# Substitutions in a minibinder against a cupin domain

The target was a cupin type-2 domain-containing protein from Acidobacteriota.

Target sequence: MHRASAREDSIRAREKPASASWLPKPVLVLPLPKNLRKHMDYFFNWQQHTGSKPDKFYKTTLFQGAHLMVGLNCLEPGQTQSAHAHDGADKFYFVLAGSGTFTVGDEERPAEAGTVIAAPAGIRHGVTNSGTERLSLLVAIAPPPIR

Starting binder sequence: QQLSPEARIALRILRILRRPLRRRRRRARRRGDRRAARVLSRLLISVDYAETDGADDDEIDAVLAAVLRQ

A model of the two together, with the target as the first chain:
């Protein structure tokens, strides 16, 4: 049971005439076939998946297959993903927008949009948004975490 | 949103279980059990992901369930 206000969900496209205003609008929505519930999208516009959180960086998964996970991390100015390592998994970041300071192993460098930062298995890595705009990172991890 | 209280507890459990999982993987490697070592490596990757990569409640629950099945 959710407590969100239904009135603010502008995702609903159509409003019926006043004569049926309380009738559920989805009466014309056909259910998806069961096999379409398992279909994965192949094309992603990362800009439609961005977000933010006040307490920690924003993260979402765009795609997860049997061998690879691709996600999007967004860090507001001052946010950090603390240095860590993945035993047995390779990871990279690709800076889509903004800039940040990256730690990889014993190196620390600023990086801007267009930069790939490799984090091979076992190598410590972290990032801080030391800039003034949102840092948006494409993230890949292989093999992926268990779902 | 913040993690649920249940997910925060699950993360504490996963952190405690990391060392036992590493010990089991070390034993599997010493006996040449490559399949067991691979399974345990995947679990350890998942524990690290849950702790450091901003996993949400559902992802954390899935990792804990997978670890407990071992």
């Amino acid at each position: 049971m959710h407590r969100a206000s239904a009135r603010e969900d502008s995702i609903r496209a159509r409003e019926k005439p006043a004569s049926a205003s309380w009738l559920p609008k989805p009466v014309l929505v056909l259910p998806l076939p069961k096999n379409l519930r398992k279909h994965m999208d192949y094309f992603f516009n990362w800009q439609q998946h961005t977000g933010s959180k006040p307490d920690k960086f924003y993260k979402t998964t765009l795609f997860q297959g049997a061998h690879l996970m691709v996600g999007l991390n967004c860090l507001e100015p001052g946010q950090t993903q603390s240095a860590h390592a993945h035993d047995g998994a390779d990871k990279f970041y690709f800076v889509l927008a903004g800039s940040g300071t990256f730690t990889v192993g014993d190196e620390e460098r600023p990086a801007e949009a267009g930069t790939v930062i490799a984090a091979p298995a076992g190598i410590r890595h972290g990032v801080t948004n030391s800039g003034t705009e949102r840092l948006s990172l494409l993230v890949a991890i292989a093999p992926p975490p268990i779902r | 949103q913040q993690l649920s209280p249940e997910a925060r507890i699950a993360l504490r459990i996963l952190r405690i279980l990391r060392r036992p999982l590493r010990r089991r993987r070390r034993r599997a490697r010493r006996r040449g059990d490559r399949r067991a070592a691979r399974v345990l490596s995947r679990l350890l990757i998942s524990v690290d992901y849950a702790e450091t990569d901003g996993a949400d409640d559902d992802e954390i629950d899935a990792v804990l369930a997978a670890v407990l099945r071992q």

All structures and effects on binding described here were computational predictions, not measurements.

## Helices 2 and 3 and the loop between them

Step 1 introduced Ser46Tyr and Val63Glu, and the predicted interface was far worse than that of the reference, at this point the starting binder. Ser46, in helix 2, had rested on the target's Pro145 and Ile146 and hydrogen-bonded to the Ile146 backbone. Val63, in helix 3, had only grazed Ile146. The variant found no reliable binding mode. Tyrosine may have been too bulky, but the two substitutions could not be judged separately.

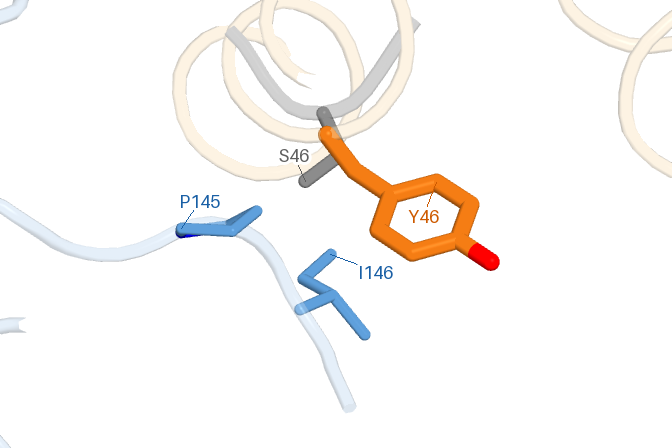
Ser46Tyr laid onto the earlier pose beside target Pro145 and Ile146, with the old side chain gray, the new one orange and target residues blue. Here and below, any dashes link polar atoms that lie close in one sampled model; some don't hold up in repeat predictions, and the text doesn't count them.

Step 2 combined Thr52Gly and Gly54Asn, and predicted affinity increased. Position 52, at the end of helix 2, gave up its packing on the target's His84 but kept a backbone hydrogen bond to Gln81. In the loop, Gly54 had hardly reached the target, whereas Asn54 packed against Lys56 and Phe57 and hydrogen-bonded to Lys56 and the Phe57 backbone. The binder's Asp48 also engaged target His86 and Asp87, while its Tyr49 stopped packing on target Lys59. The added amide plausibly helped, though it was not tested alone. This variant became the reference.

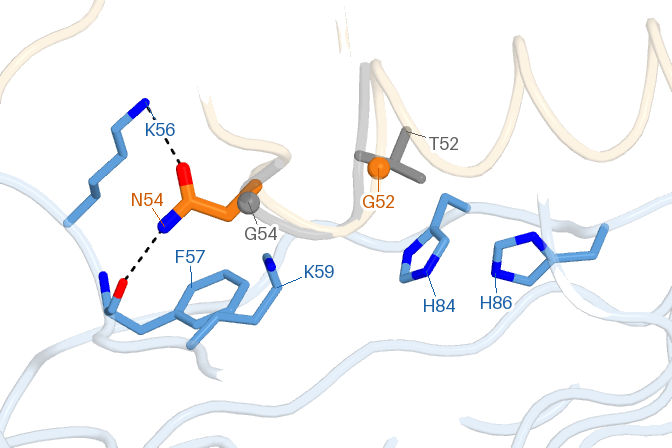
Thr52Gly and Gly54Asn with target Lys56, Phe57, Lys59, His84 and His86.

In step 3, Glu59Phe was predicted to weaken binding greatly. The binder's Glu59, in helix 3, had formed a salt bridge with the target's Lys59. Phenylalanine lay against target Pro145 and Arg147 instead, and the binder shifted, losing the hydrogen bonds from its Asp53 to target His86 and from its Asn54 to target Lys56. New packing apparently could not replace these polar links, and the reference stood.

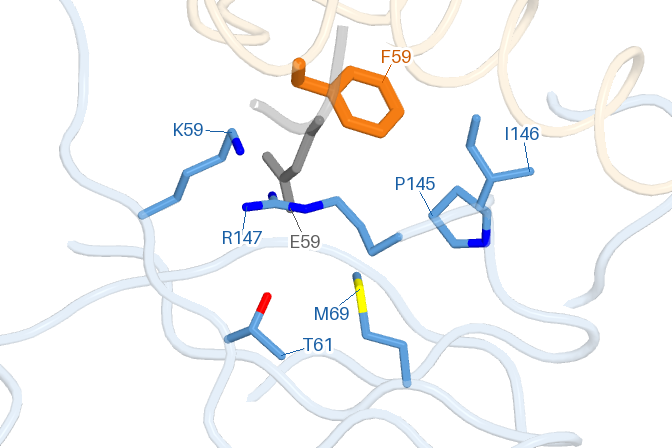
Glu59Phe with target Lys59, Thr61, Met69, Pro145, Ile146 and Arg147.

## The faces of helices 1 and 2, and the N-terminus

Step 4 paired Arg22Lys with Asp48Arg, giving a modelled interface far poorer than the reference's. Arg22, in helix 1, had formed a salt bridge with the target's Asp87. Asp48, in helix 2, had packed on target His86 and hydrogen-bonded to the Asp87 backbone, despite the like charge nearby. On charge alone, arginine at 48 looked reasonable, yet no dependable pose emerged. Loss of the short hydrogen-bond acceptor at 48 or the altered reach at 22 could have been responsible.

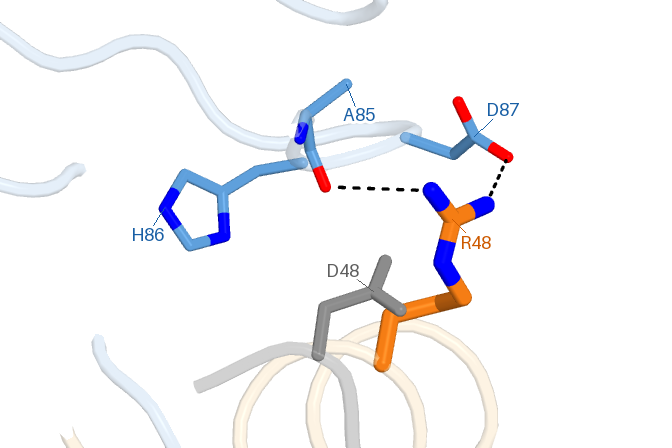
Asp48Arg with target Ala85, His86 and Asp87.

Step 5 tested Gln2Gly with Gly52Phe, and predicted affinity roughly matched the reference. Gln2, near the N-terminus, had only brushed the target's Asp55, and glycine made no lasting contact. Phe52 kept the backbone bond to target Gln81 and restored packing on His84, but the binder's Asp48 lost its contacts and Asn54 lost its bond to target Lys56. Gains and losses may have cancelled, and the reference was retained.

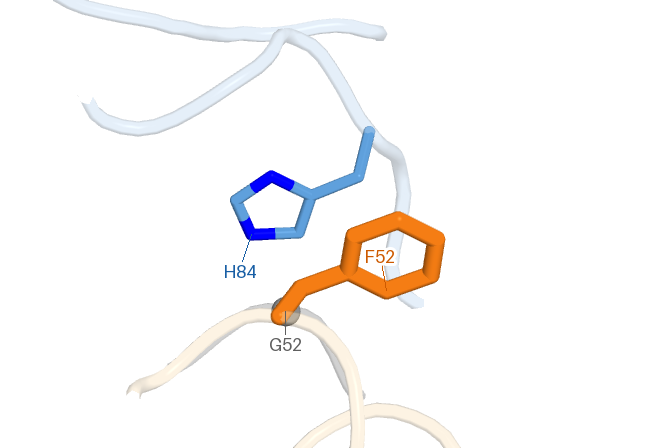
Gly52Phe with target His84.

In step 6, Arg42Ser and Glu59Lys were predicted to weaken binding severely. Arg42, in helix 2, had hydrogen-bonded to the backbone of the target's Pro144, which serine was probably too short to reach. Glu59Lys put a positive charge opposite the target's Lys59, where a salt bridge had been. The variant could not be placed with confidence, and either substitution might have accounted for that.

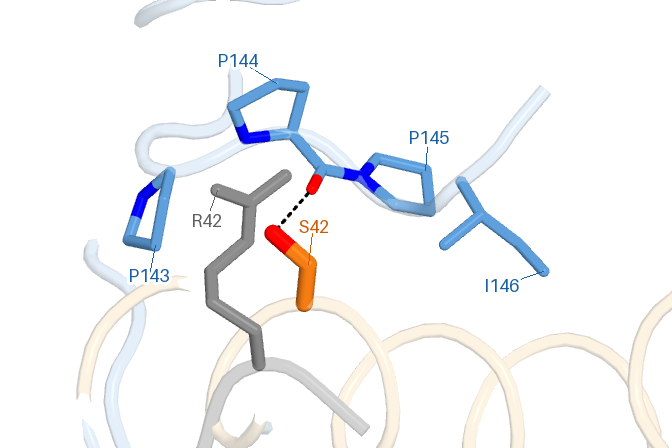
Arg42Ser with target Pro143, Pro144, Pro145 and Ile146.

## The histidine site and its surroundings

Step 7 made the single substitution Asp53Arg, and the computed interface was far worse than that of the reference. Asp53, in the binder's loop, had hydrogen-bonded to the target's His86 and formed a salt bridge with Lys91. With arginine, no convincing pose remained. A long cation presumably suited neither the space nor the neighboring lysine.

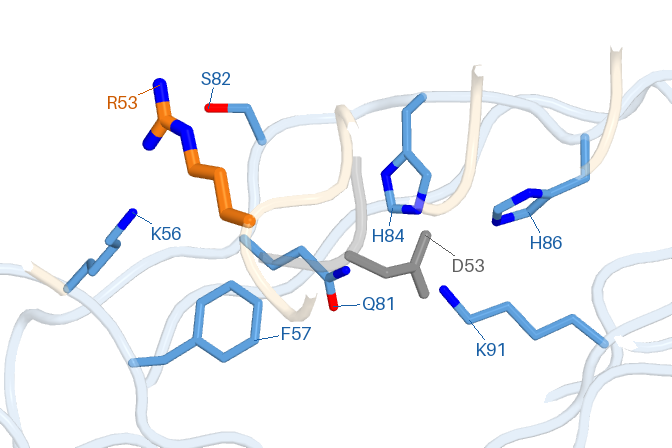
Asp53Arg laid onto the earlier pose, with target Gln81, His84, His86 and Lys91.

Step 8 tested Asp53Glu, and predicted affinity rose above the reference. Glu53 kept the links to the target's His86 and Lys91, added hydrogen bonds to Gln81 and His84, and packed on His86 and Ile141. The binder's Ile45 lost its contact with target Ala89. One extra methylene seemed to carry the same negative charge within reach of more partners. This variant became the reference.

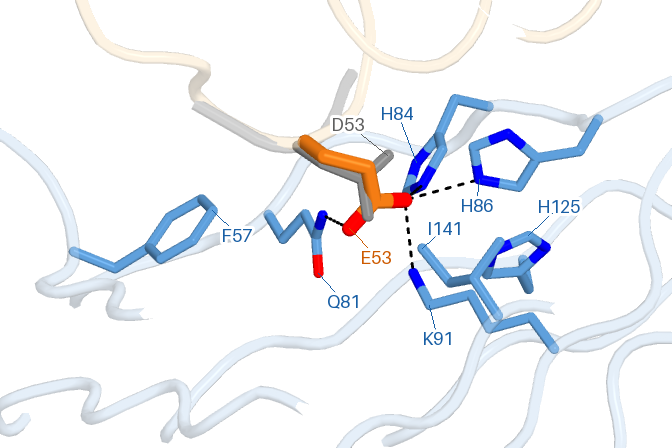
Asp53Glu with target Gln81, His84, His86, Lys91 and Ile141.

In step 9, Gln2Asp was predicted to leave binding essentially unchanged. Where glutamine had skimmed the target's Asp55, aspartate packed on Lys56 but also brought a like charge close to Asp55. Together with step 5, this suggested that position 2 mattered little. The substitution was not carried forward.

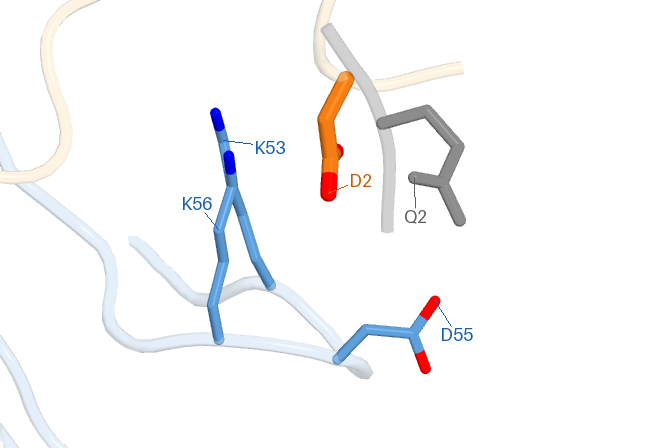
Gln2Asp, with the old binder laid onto the new pose, beside target Lys53, Asp55 and Lys56.

## Helix 2 and its neighbors along the target's loops

Step 10 brought in Arg26Glu and Leu44Val, and the predicted interface was better than the reference's. Position 26, in helix 1, had no persistent target contact before or after. Leu44, in helix 2, had none either, but Val44 packed on the target's Asp87. The binder's Arg25 gained a salt bridge to Asp87, its Asp48 no longer lay close to that like charge, and its Ile45 regained target Ala89. The helices may have settled more favorably around Asp87, though neither substitution could be credited alone. The pair entered the reference.

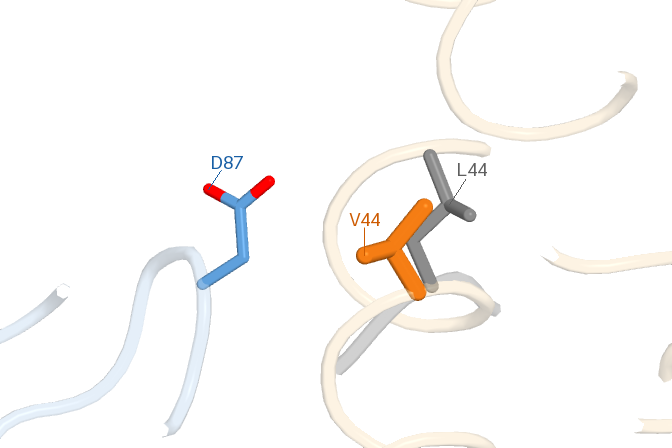
Leu44Val with target Asp87.

Step 11 tested Ile45Thr, and predicted affinity decreased relative to the reference. Ile45, in helix 2, had packed on the target's Gly88, Ala89 and Pro143, spanning two loops. Threonine exchanged this for a hydrogen bond to the Gly88 backbone, while the binder's Ser46 gained packing on target Ile146. The patch appeared to prefer nonpolar bulk to a polar bond, and Ile45 stayed.

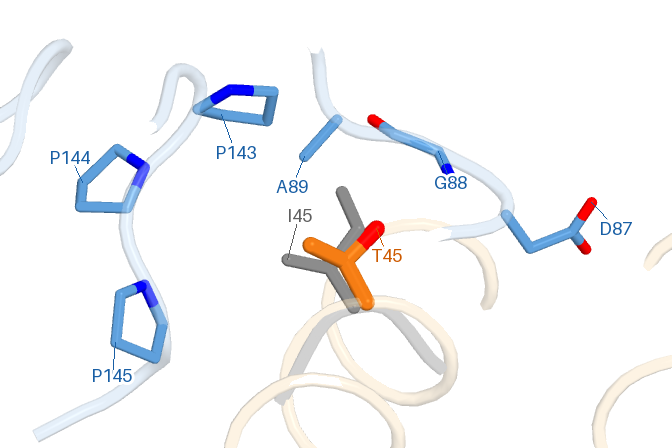
Ile45Thr with target Gly88, Ala89 and Pro143.

In step 12, Ile45Val and Tyr49Ser were predicted to weaken binding sharply. Val45 still touched the target's Gly88 and Ala89 but met Pro145 in place of Pro143. Tyr49, one helical turn along, had hydrogen-bonded to target Lys59 and packed on Met69, Ile141 and Pro145, and serine kept only Pro145. The binder's Val44 and Asp48 also lost packing. Removing the ring probably left a hydrophobic surface uncovered, although its share of the loss was not isolated.

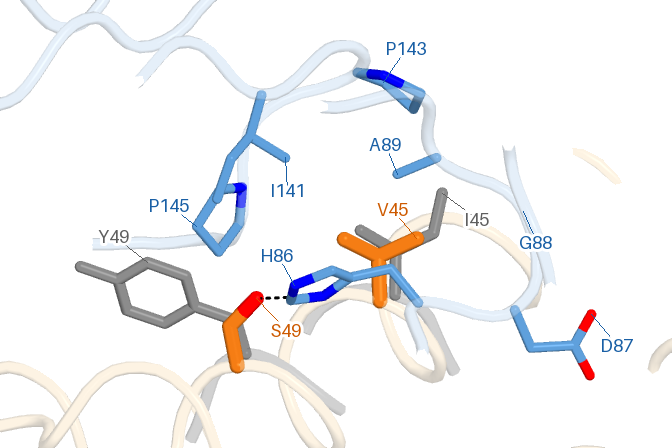
Ile45Val and Tyr49Ser with target Gly88, Ala89, Ile141, Pro143 and Pro145.

Step 13 combined Ile45Tyr and Asp48Asn, and the modelled interface fell far below that of the reference. Tyr45 spread over the target's His86, Ala89, Pro144 and Pro145 and hydrogen-bonded to the Pro143 backbone. Asn48, however, kept none of aspartate's contacts, and the binder's Arg22, Arg25 and Val44 all let go of target Asp87. The large ring may have pushed that loop away, or the neutral amide may have failed to hold it.

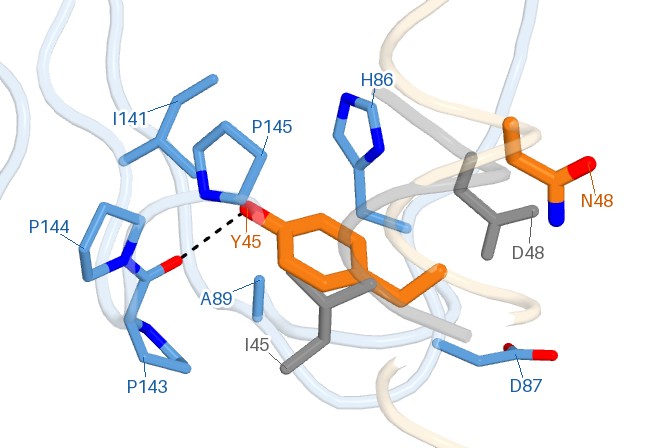
Ile45Tyr and Asp48Asn with target His86, Asp87, Ala89, Pro143, Pro144 and Pro145.

Step 14 paired Ser46Gln with Glu53Asp, and predicted affinity dropped steeply. No trustworthy pose remained to show Ser46's former contacts with target Pro145 and Ile146, or Glu53's network around the histidines. Aspartate at 53 had supported a pose in earlier designs, so suspicion fell mainly on the larger side chain at 46, though this step did not separate the two.

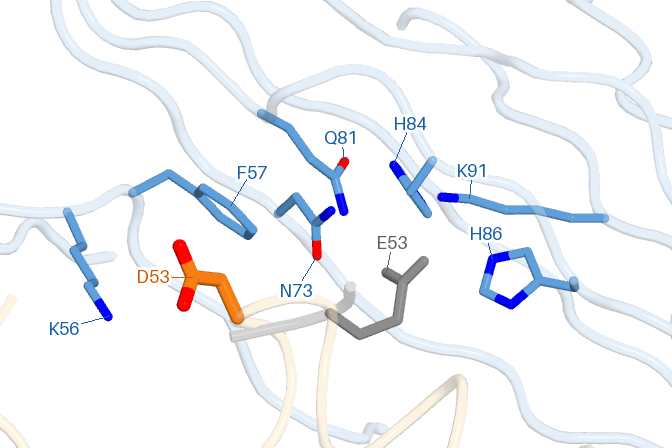
Glu53Asp laid onto the earlier pose, with target Gln81, His84, His86 and Lys91.

In step 15, Asp48Ser was predicted to weaken binding. Aspartate had packed on the target's His86 and hydrogen-bonded to the Asp87 backbone, whereas serine made only glancing contact with Ala85, His86 and Asp87. As asparagine and arginine had also appeared only in poorer variants, the position seemed to want both the size and the charge of aspartate, which was retained.

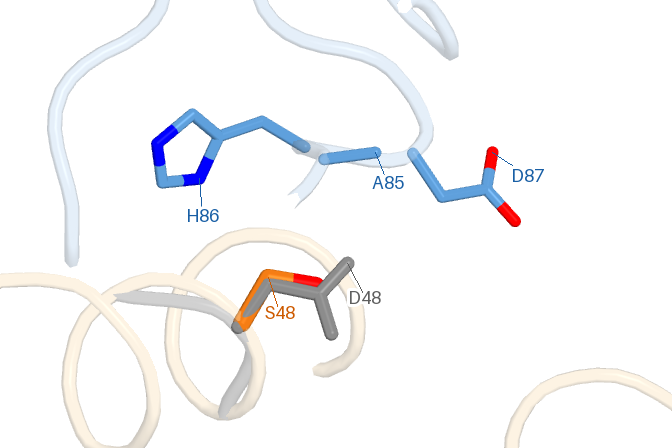
Asp48Ser with target Ala85, His86 and Asp87.

Step 16 tested Ser46Val alone, and the predicted interface was far worse than the reference's. Serine had fitted against the target's Pro145 while bonding to the Ile146 backbone, and with valine no reliable pose was found. Valine is branched and has no hydroxyl, so crowding, loss of the hydrogen bond or both could explain the result. The same reasoning fitted tyrosine and glutamine, whose polar groups lie much farther from the backbone.

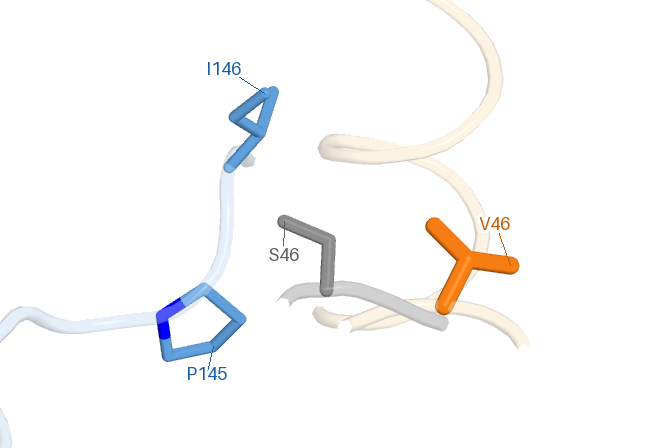
Ser46Val laid onto the earlier pose, with target Pro145 and Ile146.

Step 17 introduced Ile45Leu and Glu53Lys, and predicted affinity was greatly reduced relative to the reference. The binder had no well-defined placement. Leucine changed the branching of the side chain that had covered target Gly88, Ala89 and Pro143, while lysine reversed the charge facing target Lys91. The resemblance to Asp53Arg made the reversal the likelier cause, leaving leucine's own effect unknown.

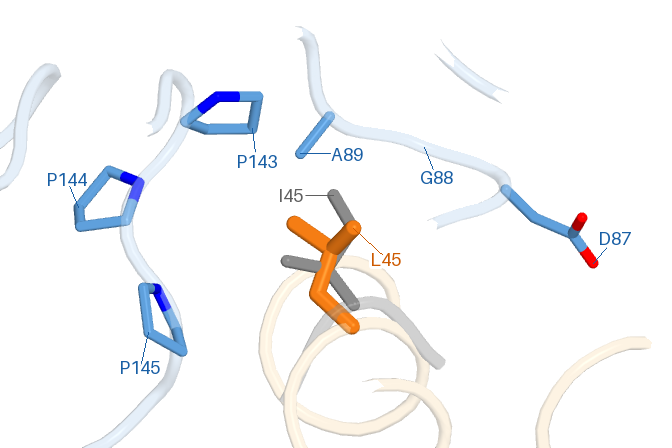
Ile45Leu with target Gly88, Ala89 and Pro143.

## The resulting complex

The best design was the reference set in step 10, carrying Arg26Glu, Leu44Val, Thr52Gly, Asp53Glu and Gly54Asn. Its interface was modelled with confidence, and it was predicted to bind far better than the starting binder.

Final binder sequence: QQLSPEARIALRILRILRRPLRRRRERARRRGDRRAARVLSRLVISVDYAEGENADDDEIDAVLAAVLRQ

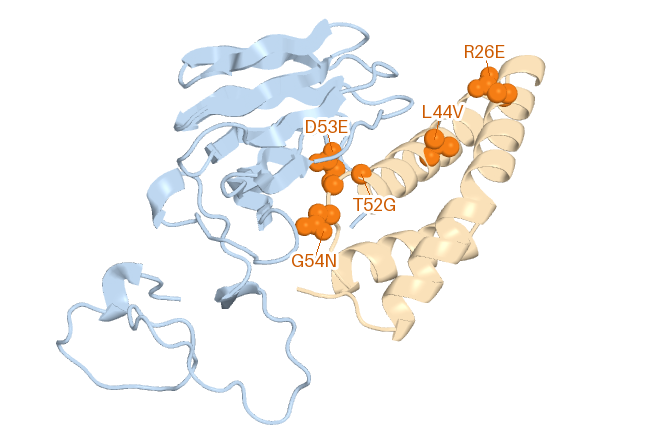
The whole final complex, with the target pale blue, the binder pale orange and side chains that differ from the start as orange spheres.

## What the predictions favored against this target

The predictions favored an acid at binder position 53, with glutamate better than aspartate at reaching the target's Gln81, His84, His86 and Lys91. They also favored Glu59 opposite target Lys59, and Asp48 against target His86 and the Asp87 backbone. Every variant with a positive charge at one of these binder positions lost its pose, although only Asp53Arg was tested alone.

Along helix 2, the preferred residues were a nonpolar isoleucine at 45 on target Gly88, Ala89 and Pro143, a small hydroxyl-bearing serine at 46 against the Ile146 backbone, and an aromatic tyrosine at 49 over Met69, Ile141 and Pro145. On less direct evidence, the models also supported Asn54 beside target Lys56 and Phe57, Arg42 at the Pro144 backbone, and Arg22, Arg25 and Val44 around Asp87. Binder positions 2 and 52 appeared tolerant, the latter bonding through its backbone.

The changes to avoid, by these predictions, were enlarging Ser46, shrinking Ile45 or Tyr49, and removing or reversing the binder's interface acids, even in exchange for new packing.